A binder for this site, on a PEP-CTERM sorting domain-containing protein from Corallococcus, faces a mixed chemical problem. The surface is mostly loops, where aromatic rings and prolines lie among acids, amides and backbone groups. Covering the rings releases water, but burying a polar group is costly unless it finds a partner.

The target sequence: MADAGYRSIEVSVVNNTQATLNVRTATITGVDTGWIDGEQATVGEPIEQYAGALWGVSTDNPAATAGATVHLSGFGNVPVAIDFRNDQFGTSTVNATGNDKIRTSVGQLQTSDPNHTIFQVELLPAQTIAHTQALALRGVGGIAGLLAAHKKDK

The starting design, a helical minibinder of 68 residues: NRYLAERYDELSEEDKDAFKDEDRELTFRFSELNEEERVRFFDEHIAPAYREYLGEPGGRYMYEYFRR

Nothing here is measured in a lab; the structures and outcomes are all computed. Mutations are always in the binder.

## Trial 1: across the helices

Q: Is predicted binding gained or reduced with Leu4Phe, Arg24Ala, Ser31Val and Ile46Pro?

A: Greatly reduced, and the variant cannot be placed reliably. In the starting design, Leu4 grazes the target's Ala63 and Gln88, while Arg24, Ser31 and Ile46 rest on the target's Tyr6, Pro114 and Phe89, respectively. Proline may disrupt the third helix, and alanine gives up arginine's reach, but no mutation can be singled out.

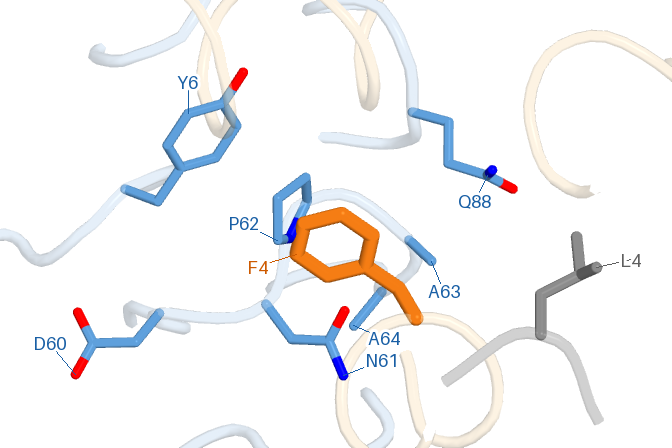
Leu4Phe, laid onto the earlier pose near the target's Ala63 and Gln88, with the old side chain gray, the new one orange and target residues blue. Each close-up shows one of several predicted models, with close polar atoms joined by dashes; a bond that most other predictions lack is treated as absent in the text.

## Trial 2: positions 2, 19 and 50

Q: Evaluate Arg2Gln, Phe19Tyr and Tyr50His: better binder, worse binder, or equivalent in the prediction?

A: A much worse binder, with no trustworthy pose. Beforehand, Arg2 lies against the target's Val31 and Phe19 against its Pro62, while Tyr50 hydrogen-bonds to its Gln88 and touches its Phe89. Making both aromatic side chains more polar may weaken their nonpolar contacts.

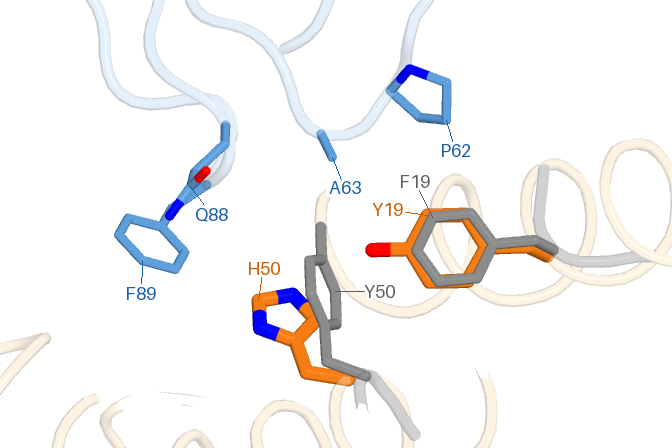
Tyr50His and Phe19Tyr, with the target's Pro62, Gln88 and Phe89.

## Trial 3: near both ends

Q: How do Asn1Ser, Tyr50Leu and Phe66Ala look for predicted binding?

A: Very poor; it deteriorates sharply, and the binder's placement is uncertain. Asn1 starts with a hydrogen bond to the target's Thr65, and Phe66 has no lasting target contact. Leucine cannot make Tyr50's hydrogen bond, though that loss need not be the cause.

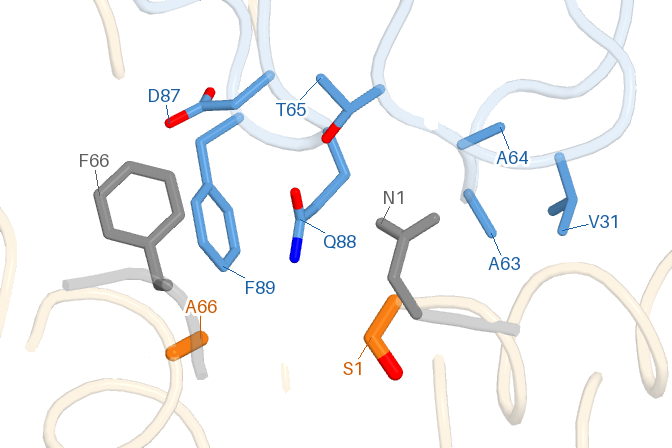
Asn1Ser and Phe66Ala, with the target's Thr65, Gln88 and Phe89.

## Trial 4: along the second helix

Q: Will the target be bound less tightly, by prediction, after Asp23Trp, Thr27Met and Glu32Gln?

A: Yes, far less tightly, and no dependable complex emerges. Asp23 begins with a salt bridge to the target's Arg7, a hydrogen bond to its Tyr6 and contact with its Pro62. Thr27 sits against the target's Phe89 and Pro114, while Glu32 has no steady partner. Enlarging positions 23 and 27 together, one helical turn apart, might crowd the interface.

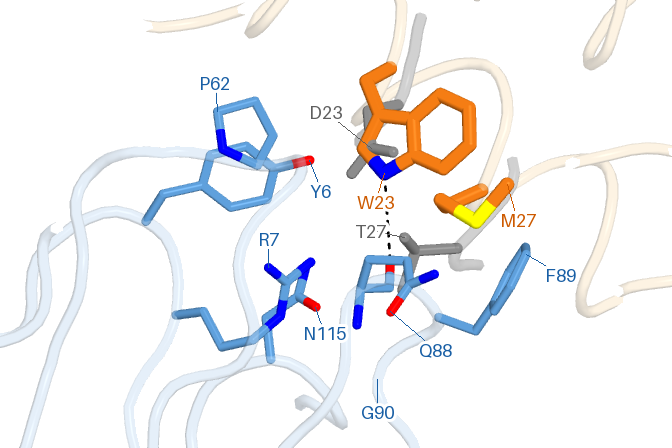
Asp23Trp and Thr27Met, with the target's Tyr6, Arg7, Pro62 and Phe89.

## Trial 5: the second helix and the tail

Q: With Lys20Arg, Thr27Ile and Arg68Gln, is binding expected to be gained or reduced?

A: Heavily reduced, again without a reliable pose. Lys20 originally lies along the target's Tyr6 and Pro62, and Arg68 forms a salt bridge with its Asp87. Glutamine forfeits that charge pairing, and isoleucine replaces Thr27's hydroxyl with nonpolar bulk. Either could matter.

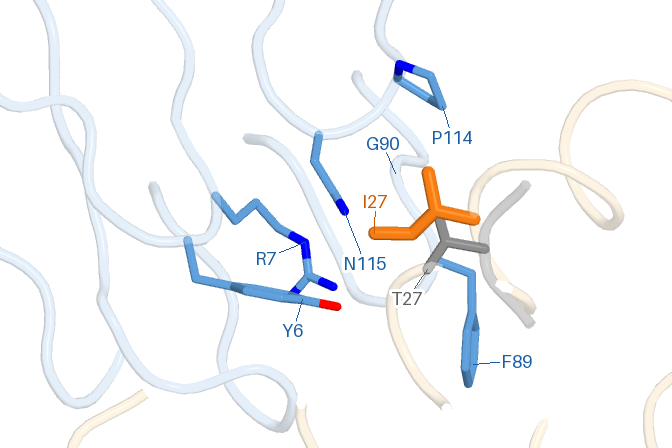
Thr27Ile, laid onto the earlier pose beside the target's Phe89, Pro114 and Asn115.

## Trial 6: positions 1 and 9

Q: Evaluate Asn1Ser with Asp9Asn: is the modelled binder better, worse, or equivalent?

A: Better. Asp9 hydrogen-bonds to the target's Asn61 but sits close to its Asp32, acid beside acid. Neutral Asn9 instead forms a hydrogen bond with that aspartate. Ser1 gives up the bond to the target's Thr65 and only brushes its Val31 and Ala63. Relief of repulsion is the likelier explanation, although the mutations arrive together. Both are carried forward.

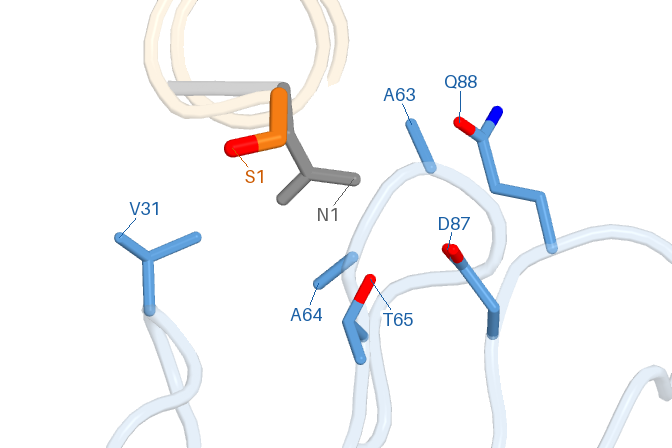
Asn1Ser, with the target's Val31, Ala63 and Thr65.

## Trial 7: positions 23, 50 and 66

Q: How does the prediction look for Asp23Trp, Tyr50Leu and Phe66Glu?

A: Promising: binding improves. Position 23 loses its links to the target's Tyr6 and Arg7, but Trp23 spans the target's Pro62 and Phe89 and hydrogen-bonds to the backbone of its Pro62 and Gln88. An indole plausibly suits this spot because it offers both a broad face and an NH donor. Leu50 loses steady contact, while Glu66 touches the target's Phe89, as Phe66 does by this stage.

Elsewhere, Ala5 reaches the target's Ala64. Arg24 trades packing against the target's Tyr6 for a salt bridge with its Asp113, and Thr27 trades the target's Pro114 for a hydrogen bond to its Asn115. All three mutations join the best design so far. Two appear in earlier losing trials, so context evidently matters.

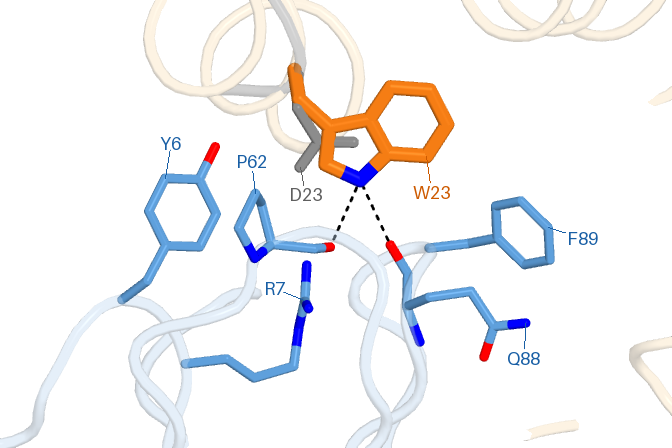
Asp23Trp, with the target's Pro62, Gln88 and Phe89.

## Trial 8: positions 23 and 66

Q: Is the target predicted to be bound less tightly after Trp23Tyr and Glu66Phe?

A: Yes, less tightly. Tyr23 keeps the hydrogen bond to the target's Gln88 backbone but loses the one to its Pro62, along with the packing against its Pro62 and Phe89. Phe66 makes no steady contact. Arg24 settles back on the target's Tyr6, while Lys20 loses a backbone hydrogen bond to it. The smaller ring probably covers the site less well, though position 66 may contribute.

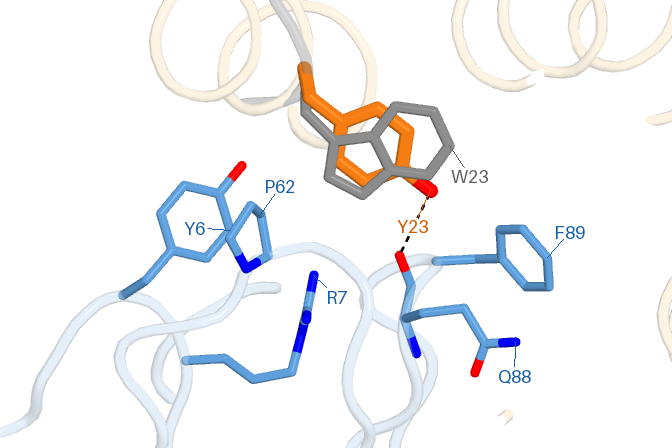
Trp23Tyr, with the target's Pro62, Gln88 and Phe89.

## Trial 9: two leucines

Q: Is computed binding gained or reduced with Phe19Leu and Arg38Leu?

A: Sharply reduced, leaving the pose in doubt. In the best design so far, Phe19 rests on the target's Pro62, and Arg38 only skims its Thr91. Aromatic faces pair well with proline rings, so leucine may be a poor substitute. Tyrosine here also accompanies a loss in trial 2, but neither replacement is tested alone.

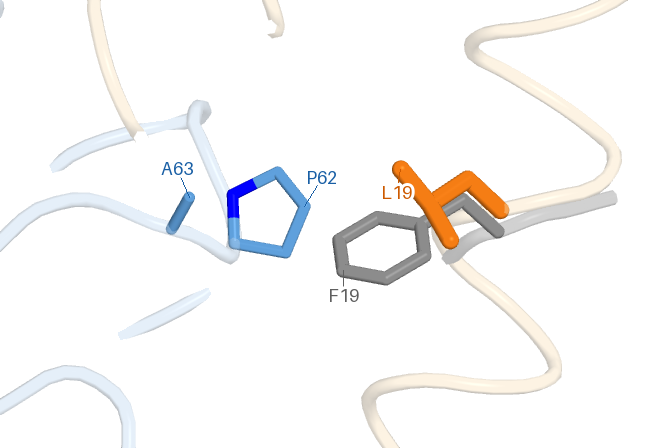
Phe19Leu, with the target's Pro62 and Ala63.

## Trial 10: positions 19, 24, 28 and 30

Q: Evaluate Phe19Leu, Arg24Phe, Phe28Ser and Phe30Tyr: a better, worse, or equivalent predicted binder?

A: Far worse, with no credible placement. Besides altering Phe19 again, the set removes the charge that pairs Arg24 with the target's Asp113. It also strips away the Phe28 ring covering the target's Asp113 and Pro114, and adds a hydroxyl to Phe30, which meets the target's Phe89. The blame cannot be divided among them.

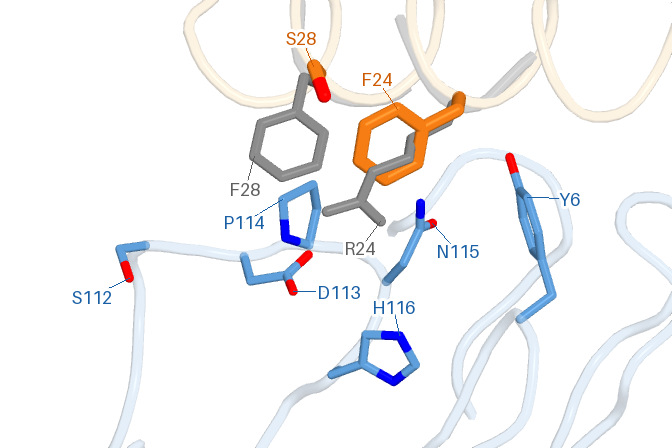
Arg24Phe and Phe28Ser, with the target's Tyr6, Asp113 and Pro114.

## Trial 11: the first helix and position 28

Q: How do Arg2Tyr, Ala5Trp, Asn9Leu and Phe28Ile look for modelled binding?

A: Poor; it deteriorates. Tyr2 loses Arg2's contact with the target's Val31. Trp5, for all its size, merely keeps alanine's contacts with the target's Val31, Asn61 and Ala64. Leu9 cannot make Asn9's hydrogen bonds, by now to both Asp32 and Asn61 of the target. Ile28 retains the target's Pro114 but not its Asp113. Arg24's renewed packing on the target's Tyr6 apparently fails to compensate.

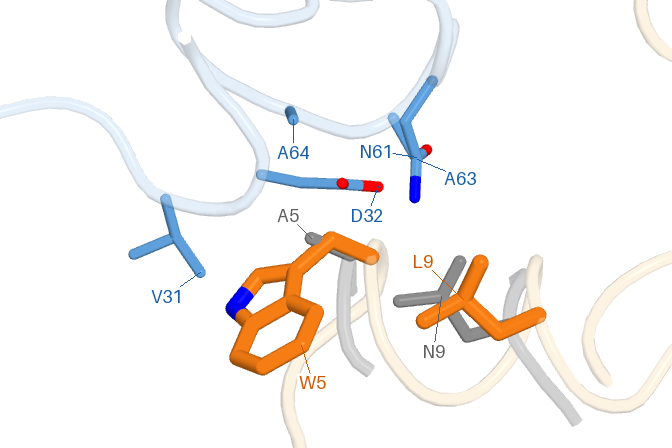
Ala5Trp and Asn9Leu, with the target's Val31, Asp32, Asn61 and Ala64.

## Trial 12: positions 27, 28 and 31

Q: Should we expect the target to be bound less tightly after Thr27Met, Phe28Arg and Ser31Ala?

A: Yes, much less tightly. Met27 still meets the target's Phe89 but loses the hydrogen bond to its Asn115. Arg28 finds no steady partner, and Ala31 hardly reaches the target's Pro114. Arg24's salt bridge also goes, as do hydrogen bonds from Asn9 to the target's Asn61 and from Lys20 to its Tyr6. Trp23 and Arg24 gain packing on that tyrosine, but the hold on the target's Asp113–Asn115 loop largely disappears, which probably explains the decline.

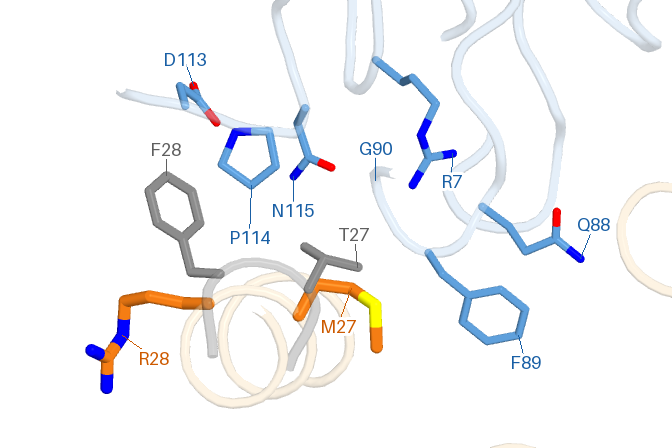
Thr27Met and Phe28Arg, with the target's Phe89, Asp113, Pro114 and Asn115.

## Trial 13: two charges

Q: Do Ala18Glu and Leu50Arg bring a gain or a reduction in predicted binding?

A: A reduction. Neither original residue holds the target steadily, nor does Glu18, and Arg50 just grazes the target's Gln88. Yet Ala5 loses the target's Ala64, and Asn9 its bond to the target's Asn61. The effect seems indirect, perhaps a shift of the first helix.

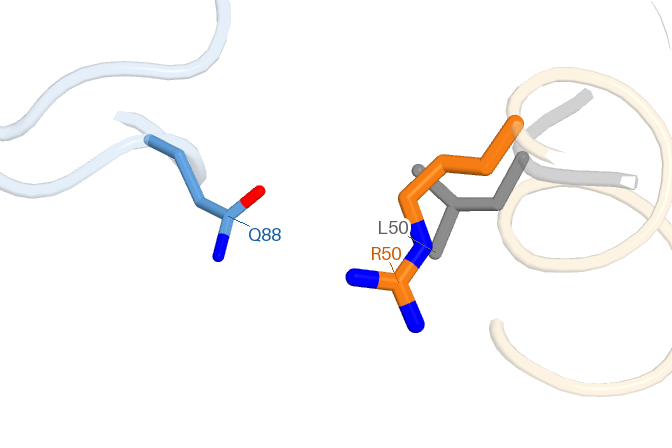
Leu50Arg, with the target's Gln88.

## Trial 14: the third helix and beyond

Q: Evaluate Ala49Val, Glu52Arg, Leu54Phe and Met62Asp: better, worse, or equivalent as computed?

A: A better binder. None of the new side chains touches the target steadily, and Leu54's faint contact with the target's Ala63 disappears. The contacts do not explain the gain, which might come from the binder's own fold. All four mutations are carried forward.

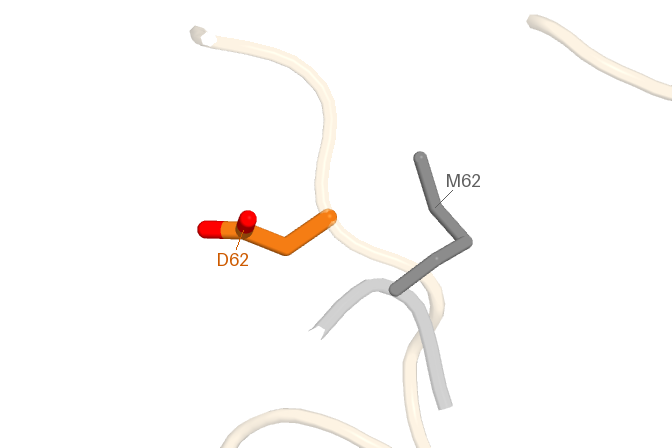
Met62Asp, with no target residue close enough to be drawn.

## Trial 15: positions 2, 23 and 38

Q: How do Arg2Ala, Trp23Tyr and Arg38Tyr look for expected binding?

A: Very poor; it falls steeply. Ala2 scarcely reaches the target's Val31, and Tyr38 loses the light touch on its Thr91. Tyr23 retains packing on the target's Pro62 and the bond to its Gln88 backbone, while Arg24 returns to its Tyr6. As in trial 8, however, Tyr23 misses the target's Phe89 and the hydrogen bond to its Pro62. The repetition supports tryptophan without isolating its effect.

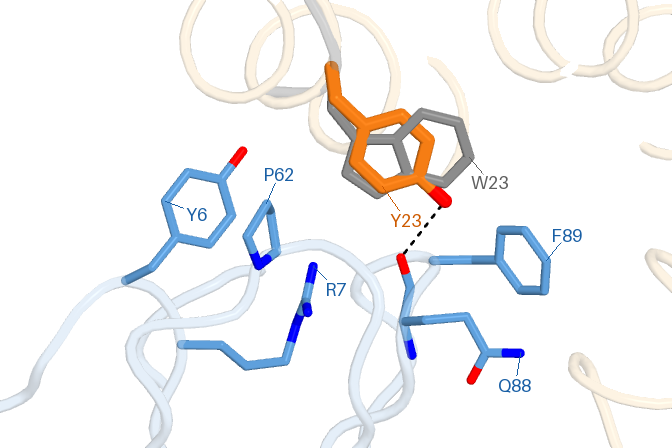
Trp23Tyr, with the target's Pro62, Gln88 and Phe89.

## Trial 16: positions 25 and 40

Q: Will the target be bound less tightly in the prediction after Glu25Asp and Arg40Glu?

A: No, about equally tightly. Neither position holds the target before or after, which may be why even a charge reversal is tolerated. The best design so far stays unchanged.

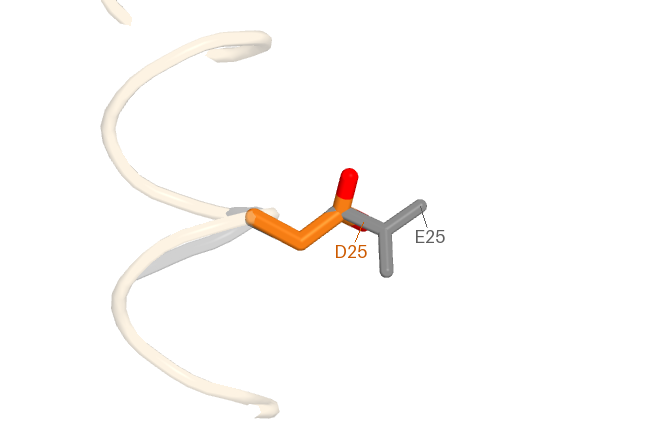
Glu25Asp, with no target residue near enough to be drawn.

## What the target wants

The best design overall comes from trial 14 and carries the mutations of trials 6, 7 and 14. Its interface is modelled confidently, and its predicted binding is far better than the starting design's.

Its sequence: SRYLAERYNELSEEDKDAFKDEWRELTFRFSELNEEERVRFFDEHIAPVLRRYFGEPGGRYDYEYERR

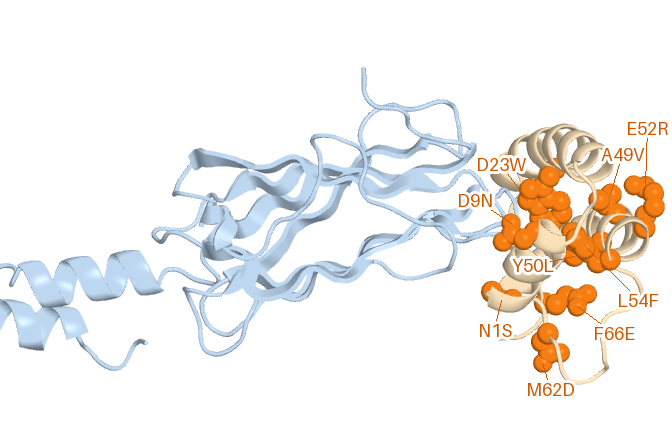
The final complex, with the target pale blue, the binder pale orange and side chains that differ from the start as orange spheres.

The predictions favor a nonpolar center built around the target's Pro62 and Phe89. Trp23 bridges the two and bonds to the nearby backbone. Tyr8, Phe19 and Lys20 surround the proline, while Thr27, Phe30, Phe42 and Ile46 surround the phenylalanine.

At the edges, they favor matched polar groups: a neutral amide at position 9 for the target's Asp32 and Asn61, arginine at 24 for its Asp113, and a small hydroxyl-bearing side chain at 27 for its Asn115. Phe28 and Ser31 cover the target's Pro114, and Arg2 and Ala5 its Val31.

They argue against an acid or leucine at position 9, tyrosine in place of Trp23, bulkier nonpolar residues at 27, and replacing Phe19 or Phe28. Because every trial combines mutations, each of these preferences remains an inference.